# Side-chain changes in an antibody Fv designed against a Bradyrhizobium SinR family protein

The target is a SinR family protein from an unclassified Bradyrhizobium, possibly one domain of it: MSRFIVATDDMTKDQERAFLEYLKENRVGWWHYLKNLWLVDTTRSAFTAAAIRDKLADEIAPGVNLLVFRIDGTTDWAGMGPDDEKRSMFRWLLHNWKDPT

The starting Fv, with its heavy chain (HC) and light chain (LC) each numbered sequentially: VH: EVQLVESGGGLVKPGGSLKLSCAASGFTFSDYWMSWVRQTPEKRLELVAHINPDGDYKYYPDTVKGRFTISRDNAKNTLYLQMSSLKSEDTAMYYCTRLIPFDDIMAYWGQGTTLTVSS VL: DIVMTQSHKFMSTSVGDRVSITCKASQDVDYALAWYQQRPGQSPKLLIYSDFLRFTGVPDRFTGSGSGTDFTFTISSVQAEDLAVYYCQQNFDLPYTFGGGTKLEIK

This is the structural model for those sequences.
């Protein structure tokens, strides 16, 4: 299980869609509630921060500034945003971004 | 091969109760979010219950909240829907669905079981 | 609740034609729009999710497009087995809601 934080400058809608297609081709779960932030969760051991950066920089979004962090396990988090039964910015995090233990 | 087989449907009078079952096979049942979706005689599709892999998070729309209970037995690879205080509006084909990992999309559907609520 | 509207309940077409089915959401549902096919006597089958991504095994003649509130499902070259009802569905907000369906008839 590998987890990544992907921070970017603004991407076009077409660039976001190309990134989403890349993630789905690699069977990767994603969270993109914030415009410039993606959370990525995968069972694939070959998926790396450098691979994500290269795909974005070389193919999907040339010229867009970005940074990719790998996280081993979970990280403490806190957020502010929609959080009720119908809409929750945090539901995916609570159910998918869990401690391995 | 993913298989979902619903059972337990039938004819029930208004105010009655019924429990549906869904036998799952061909995948690791305990890894997946599951849902019940119903199709009315008018062919409208409606989510009626949603449950996480561990069974500790459940969602119900207002139309069934308080009357329906979703549950799962991961040791038996079985999903359940306990329905009570049934109304004629609950008449539908009920489908068991398995969601895509990390997404809330109903990717696999059983063949359904029919509930008819009639006097 | 988010209301999903498919303005055409029926559409008629011929084998080989290109057909497009529309879906309108009552609010923005970007990246959370799915399309299902239900053939006569069968359960629904997922075709498209996340607005445009084809599910495993779905032929490339089926495509999804659009964003925000306005979405389109297109069959580039209709085949006889495409006789079905097509539903859109959003998974942006609970309850996840479906459009009313568009029945595609093949001449």
């Amino acid at each position: 299980m590998s987890r990544f934080i992907v921070a970017t400058d603004d991407m076009t809608k077409d660039q976001e869609r190309a990134f989403l297609e890349y993630l789905k081709e690699n069977r990767v779960g994603w969270w993109h509630y914030l415009k410039n932030l993606w959370l990525v969760d995968t069972t694939r051991s070959a998926f790396t921060a450098a691979a994500i950066r290269d795909k974005l920089a070389d193919e999907i979004a040339p010229g867009v500034n970005l940074l990719v962090f790998r996280i081993d396990g979970t990280t403490d988090w806190a957020g502010m945003g929609p959080d009720d039964e119908k809409r929750s910015m945090f539901r995916w995090l609570l159910h998918n971004w869990k401690d391995p233990t | 091969e993913v298989q979902l087989v619903e059972s337990g449907g039938g004819l029930v009078k208004p105010g009655g109760s019924l429990k549906l079952s869904c036998a799952a096979s061909g995948f690791t049942f305990s890894d997946y979010w599951m849902s019940w979706v119903r199709q009315t005689p008018e062919k409208r599709l409606e989510l009626v219950a949603h449950i996480n892999p561990d069974g500790d998070y459940k969602y119900y729309p207002d139309t069934v909240k308080g009357r329906f209970t979703i549950s799962r037995d991961n040791a038996k690879n079985t999903l359940y829907l306990q329905m009570s205080s049934l109304k004629s509006e609950d008449t539908a084909m009920y489908y068991c669905t398995r969601l895509i990992p990390f997404d809330d999309i109903m990717a696999y559907w059983g063949q359904g079981t029919t509930l008819t609520v009639s006097s | 609740d988010i209301v999903m509207t498919q303005s055409h309940k029926f559409m008629s077409t011929s084998v080989g034609d290109r057909v497009s089915i529309t879906c309108k959401a009552s609010q923005d549902v970007d990246y959370a729009l799915a399309w299902y096919q239900q053939r006569p006597g069968q359960s629904p089958k997922l075709l498209i999710y996340s607005d445009f991504l084809r599910f495993t095994g779905v032929p490339d003649r089926f495509t999804g497009s659009g964003s925000g509130t306005d979405f389109t499902f297109t069959i580039s070259s209709v085949q006889a087995e495409d006789l079905a009802v097509y539903y859109c569905q959003q998974n942006f907000d609970l309850p996840y809601t479906f459009g009313g369906g568009t029945k595609l008839e093949i001449k």

Structures and outcomes alike are computed, so every verdict comes from a prediction and none from an experiment.

## The LC CDR2 edge

Trial 1 is LC Ser50Ala + LC Leu53Thr. Ser50 only grazes target Trp30, while Leu53 rests against Glu21 and Lys24 on a target helix. The pair ranks far worse than the starting design. The variant has no reliable placement on the target, so its contacts can't be read and the blame can't yet be divided.

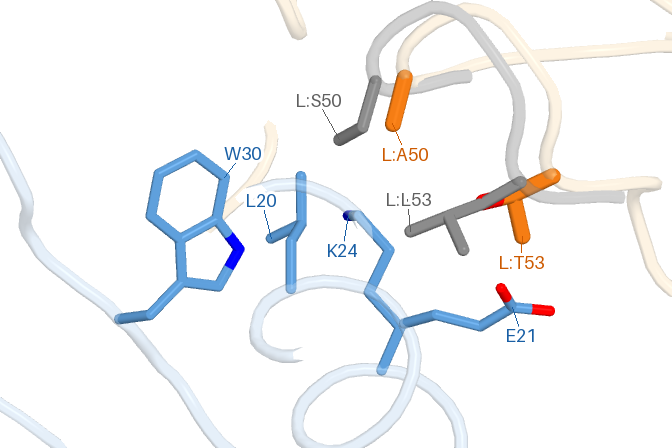
LC Ser50Ala + LC Leu53Thr near target Leu20, Glu21, Lys24 and Trp30, with old side chains gray, new ones orange and target residues blue. Only one of the repeated predictions is pictured each time, with dashes for its possible hydrogen bonds; the description keeps to bonds found in a majority of the models.

Trial 2 takes LC Leu53Thr alone, altering the same contact with target Glu21 and Lys24. Predicted affinity decreases, and the binding mode is again uncertain. Leucine can lie along the hydrocarbon stems of those charged residues, which the shorter, more polar threonine probably covers poorly. The steeper drop in trial 1 suggests that Ser50Ala adds a cost of its own there.

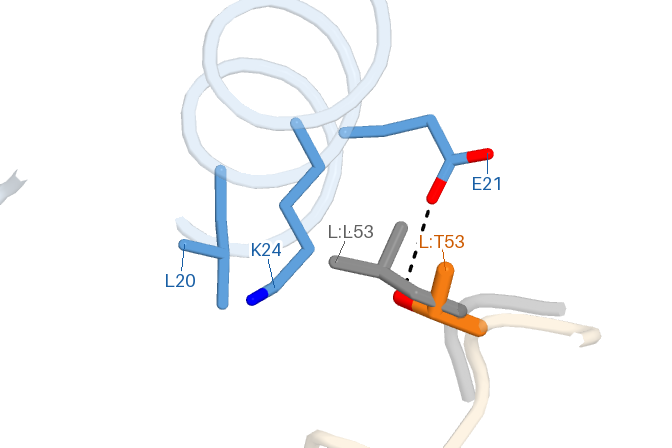
LC Leu53Thr beside target Leu20, Glu21 and Lys24.

## Aromatic and charged contacts across the CDRs

Trial 3 combines HC Phe102Met + LC Phe52Tyr. Phe102, in HC CDR3, touches target Gly29, Asp41 and Asn96 and makes a backbone hydrogen bond to Trp92. Phe52 lies on the target helix at Arg17, Leu20 and Glu21. The combination is predicted to weaken binding greatly, and no dependable pose emerges. Trading a flat ring for a flexible chain could be costly, as could burying a new hydroxyl, but this trial can't separate the two.

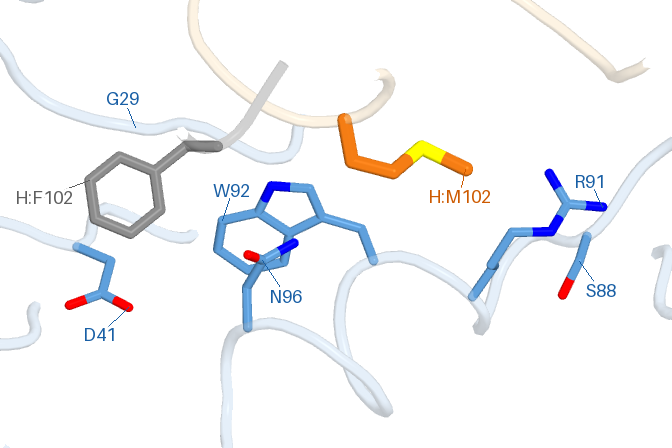
HC Phe102Met, laid onto the earlier design's pose, among target Gly29, Asp41, Trp92 and Asn96.

Trial 4 is HC Asp54Asn, at a CDR2 residue that forms a salt bridge with target Lys98. The change is predicted to be harmless, though it brings no gain, and the starting design remains the running best. Asn54 has no lasting contact with the target, so the bridge seems to contribute little, as is common for ion pairs open to water.

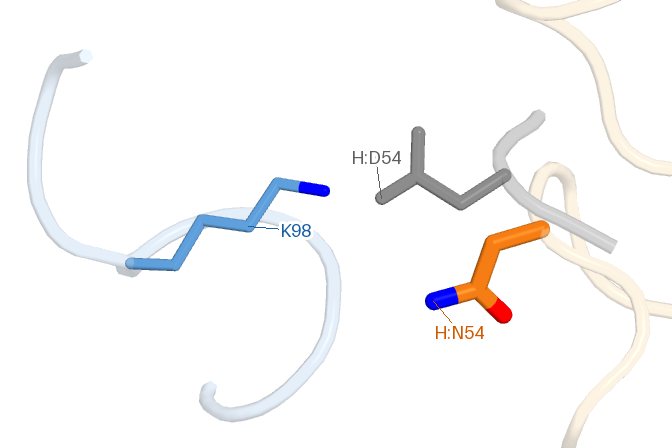
HC Asp54Asn and target Lys98.

Trial 5 pairs HC Phe102Pro + LC Tyr31Phe. Phe102 has the contacts just described, and Tyr31, in LC CDR1, hydrogen bonds to target Glu16 while leaning on Glu16 and Leu20. This variant ranks worse, with a pose too uncertain to interpret. Phenylalanine lacks the hydroxyl that suits Glu16, and proline both removes a ring and constrains the loop, so either change could be responsible.

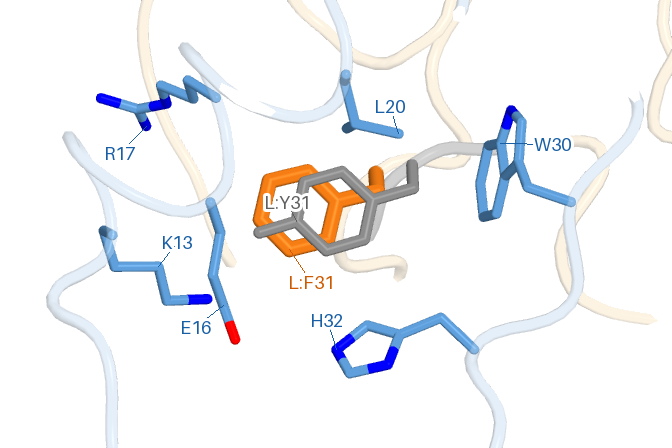
LC Tyr31Phe near target Glu16, Arg17, Leu20 and Trp30.

## The CDR3 loops and LC CDR1

Trial 6 is LC Asp93Trp. This CDR3 aspartate sits against Lys86 and Arg87 in a target loop and forms a salt bridge with Arg87. The change is predicted to boost binding and becomes the running best.

Trp93 reaches across target Tyr33, Pro82, Arg87, Ser88 and Met89. Nearby, target Lys86 gains a salt bridge from HC Asp62 and packing from LC Pro95. An acid looks like a natural partner for this basic loop, but the broad indole ring probably gains more by covering the nonpolar surface beside it.

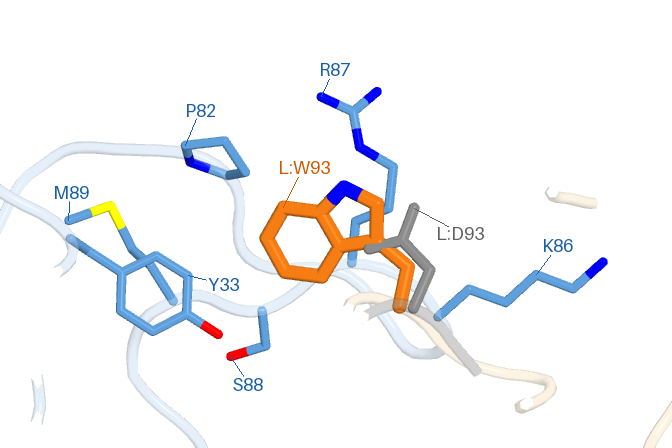
LC Asp93Trp among target Tyr33, Pro82, Lys86, Arg87, Ser88 and Met89.

Trial 7 tests HC Phe102Pro alone on the Trp93 design, where Phe102 touches target Gly29 and retains its backbone hydrogen bond to Trp92. The change is predicted to diminish binding. Pro102 meets target Trp30 instead, while HC Asp103 gains a hydrogen bond to target Asn96 and LC Leu53 reaches target Leu20. These additions apparently don't repay the lost contacts, and the backbone bond may matter because proline has no amide hydrogen to donate.

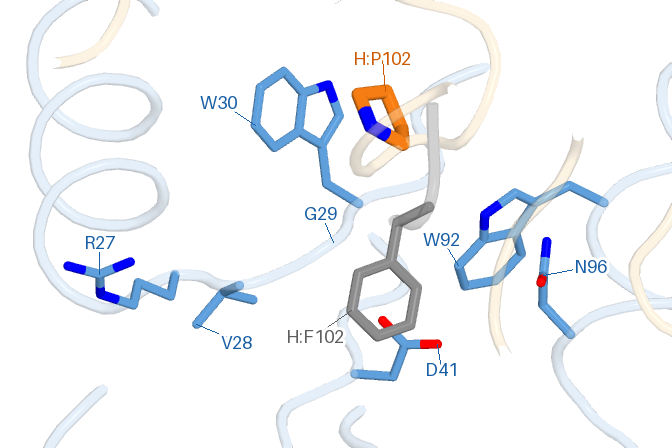
HC Phe102Pro near target Gly29, Trp30, Trp92 and Asn96.

Trial 8 swaps acids for amides with HC Asp103Asn + LC Asp30Asn. Asp103 paired with target Lys24 at the start but has no stable partner in the running best, and Asp30 forms a salt bridge with target Lys13. Predicted affinity increases, and both changes are carried forward.

Asn103 packs against target Trp30 and hydrogen bonds to its backbone, while Asn30 bonds to the backbone of target His32. HC Phe102 now packs against target Trp92, and HC Asp104 pairs with target Arg91. Unlike a carboxylate, an amide can donate a hydrogen bond and is cheaper to bury, which may explain the gain. The credit belongs to the pair.

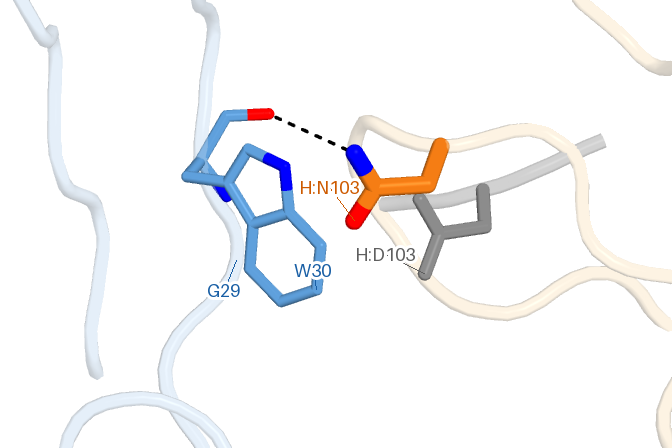
HC Asp103Asn beside target Gly29 and Trp30.

## HC CDR2 and the target helix at Arg91

Trial 9 is HC Asn52Ser + HC Tyr57Phe. Asn52 only brushes target His95 and Lys98, while Tyr57 lies against target Arg91 and His95. The variant ranks better and takes over as the running best.

Ser52 now packs against His95, and Phe57 stays on Arg91. The salt bridges from HC Asp54, Asp62 and Asp104 to target Lys98, Lys86 and Arg91 all disappear. Slimmer side chains may let the loop settle against the helix, although the contacts don't clearly explain the gain or which change supplies it. Those ion pairs do appear dispensable.

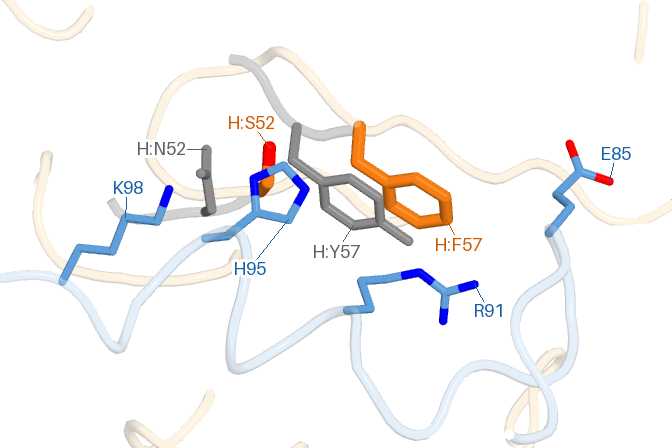
HC Asn52Ser + HC Tyr57Phe near target Glu85, Arg91, His95 and Lys98.

## HC CDR3 and HC CDR1

Trial 10 is HC Phe102Pro + HC Asp104Phe. In the running best, Phe102 rests on target Gly29 and Trp92 without its earlier backbone bond, and Asp104 has no consistent target contact. The pair ranks about the same and isn't kept. Pro102 touches target Trp30, and Phe104 takes up the packing on Trp92. One ring might be standing in for the other, but this pair alone can't establish that.

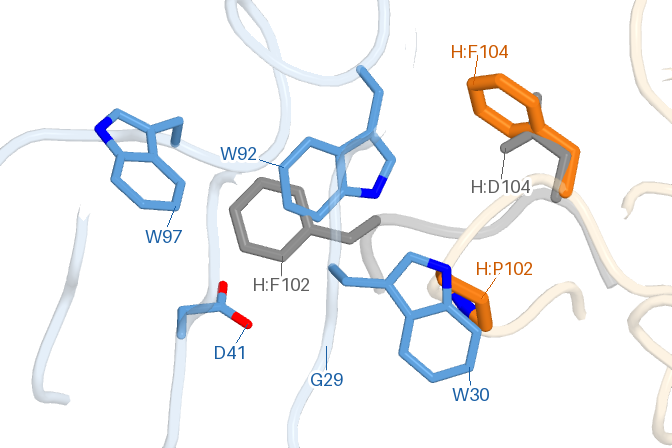
HC Phe102Pro + HC Asp104Phe near target Gly29, Trp30 and Trp92.

Trial 11 is HC Phe29Asp, at a CDR1 position that doesn't engage the target. Predicted affinity is essentially unchanged, so the running best stands. Asp29 stays out of contact too, and the return of the bridge between HC Asp54 and target Lys98 brings no evident benefit. Phenylalanine here usually supports the antibody's own fold, so a neutral interface result says little about stability.

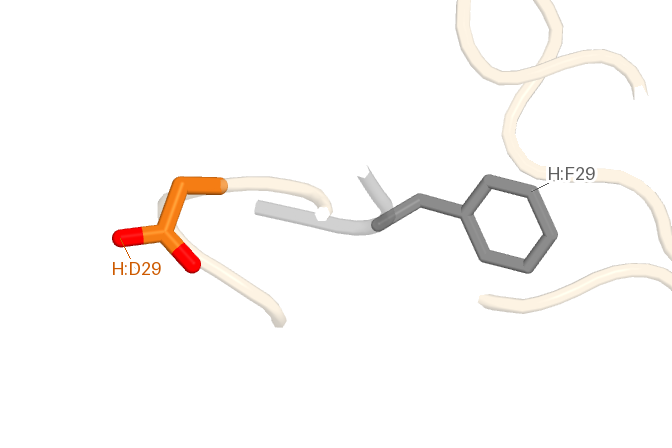
HC Phe29Asp, with the old binder laid onto the new pose and no target residue close enough to draw.

Trial 12 applies HC Phe102Pro alone to the current running best, replacing the ring that lies on target Gly29 and Trp92. This time it is predicted to be harmless, with no gain to carry forward. Pro102 again meets target Trp30, so the result in trial 10 didn't need a rescue by Phe104. The contrast with trial 7 may arise because the backbone bond to Trp92 is already gone, leaving proline less to disrupt.

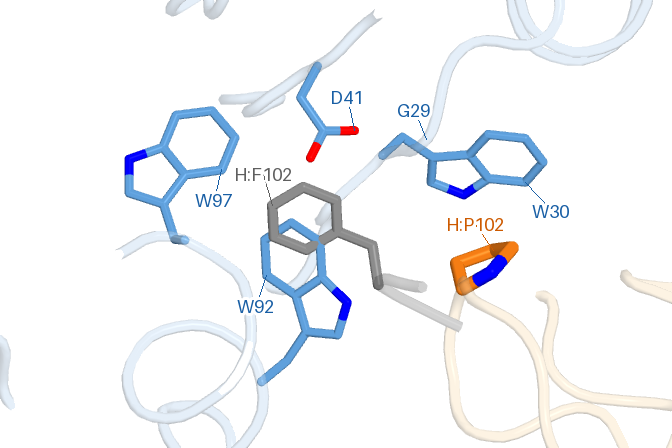
HC Phe102Pro among target Gly29, Trp30, Asp41, Trp92 and Trp97.

Trial 13 joins HC Phe29Asp + HC Phe102Pro, the first away from the target and the second at the Gly29 and Trp92 contact. The variant ranks level with the running best. Asp29 finds no partner and Pro102 rests on target Trp30, just as they do separately, with no sign that the changes interact.

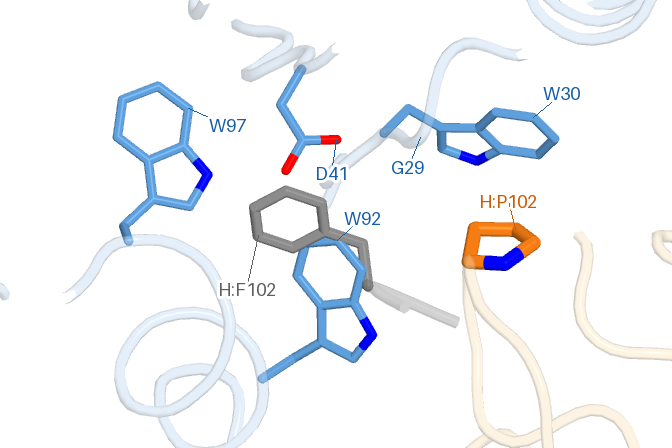
HC Phe102Pro, from the variant that also carries HC Phe29Asp, near target Gly29, Trp30 and Trp92.

Trial 14 is HC Ile105Val, trimming a CDR3 residue that has no persistent target contact. Predicted binding holds steady, and the change isn't adopted. Valine also stays clear of the target, and its similar branched shape probably leaves the loop undisturbed.

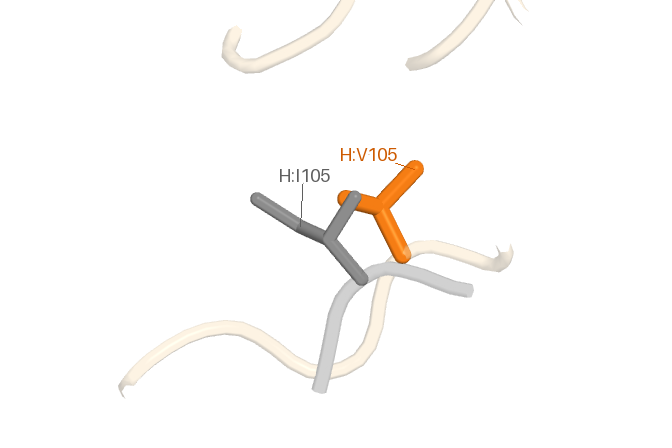
HC Ile105Val, with no target residue near enough to be shown.

## Both sides of the interface

Trial 15 is HC Asp54His + LC Trp93Leu. Asp54 now only skims target His95, whereas Trp93 covers target Tyr33, Pro82, Arg87 and Ser88. The pair is predicted to be very harmful to binding.

His54 makes no lasting contact, and Leu93 reaches only target Lys86. LC Phe92 picks up packing and a backbone hydrogen bond with target Arg87. However, HC Tyr59 leaves target Lys86, LC Asn30 loses its bond to target His32, and LC Tyr31 stops packing on target Glu16. Given trials 4 and 6, losing the indole is the likelier cause, though histidine could contribute. Leucine is hydrophobic but seems too small to span this patch.

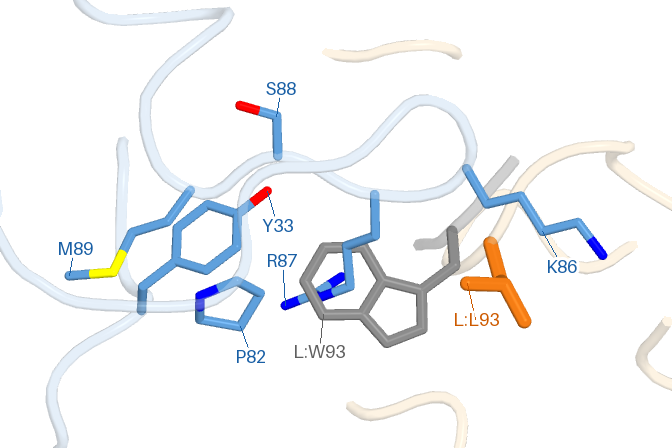
LC Trp93Leu among target Tyr33, Pro82, Lys86, Arg87, Ser88 and Met89.

Trial 16 is HC Phe102Pro + HC Met106Phe. Phe102 lies on target Gly29 and Trp92, and Met106 makes no regular contact with the target. The variant ranks about the same and isn't kept. Pro102 shifts to target Trp30 as before, while Phe106 stays off the interface, which probably explains why its bulk adds nothing.

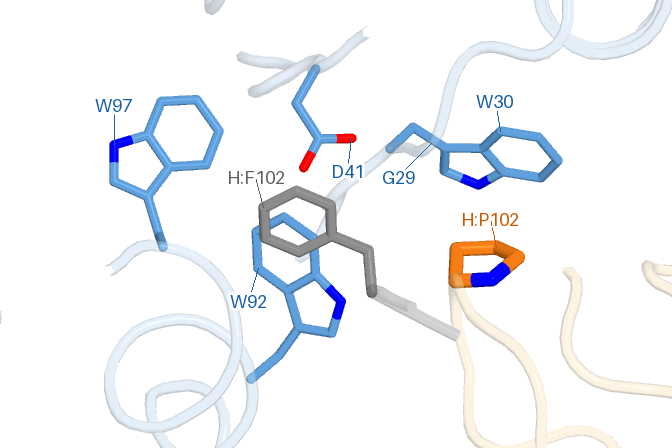
HC Phe102Pro, from the variant that also carries HC Met106Phe, near target Gly29, Trp30, Trp92 and Trp97.

## The whole interface

The overall best is the design from trial 9, carrying HC Asn52Ser + HC Tyr57Phe + HC Asp103Asn + LC Asp30Asn + LC Asp93Trp. It ranks far better than the start, and its predicted interface is moderately confident.

Its sequence is: VH: EVQLVESGGGLVKPGGSLKLSCAASGFTFSDYWMSWVRQTPEKRLELVAHISPDGDFKYYPDTVKGRFTISRDNAKNTLYLQMSSLKSEDTAMYYCTRLIPFNDIMAYWGQGTTLTVSS VL: DIVMTQSHKFMSTSVGDRVSITCKASQDVNYALAWYQQRPGQSPKLLIYSDFLRFTGVPDRFTGSGSGTDFTFTISSVQAEDLAVYYCQQNFWLPYTFGGGTKLEIK

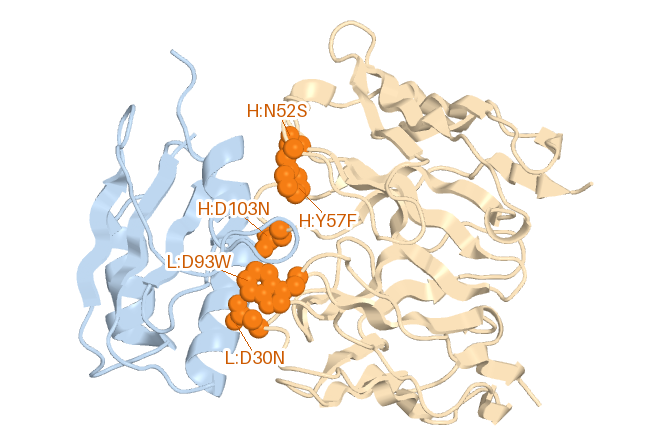
The final complex, with the target pale blue, the binder pale orange and side chains that differ from the start as orange spheres.

The predictions most clearly favor a large aromatic at LC 93, covering target Tyr33, Pro82, Arg87 and Ser88, and a leucine at LC 53 against the helix bearing Leu20, Glu21 and Lys24. LC Tyr31, Ser50 and Phe52 support that second patch and are best retained, though none was changed alone.

They also favor neutral amides at LC 30 and HC 103 as a pair, although only Asn30's bond to the target backbone persists in the final model. Serine at HC 52 and phenylalanine at HC 57 together suit target His95 and Arg91. HC Phe102 covers target Gly29 and Trp92, with proline tolerated only in the later background. The changes tried at HC 29, 104, 105 and 106 offer no predicted gain.

Avoid shrinking LC 93 or LC 53, and avoid keeping an acid merely because a lysine or arginine is nearby. The salt bridges from HC Lys65 to target Glu85 and from LC Asp1 to target Lys86 remain untested, but elsewhere the predictions favor close packing and neutral hydrogen bonds over extra ion pairs.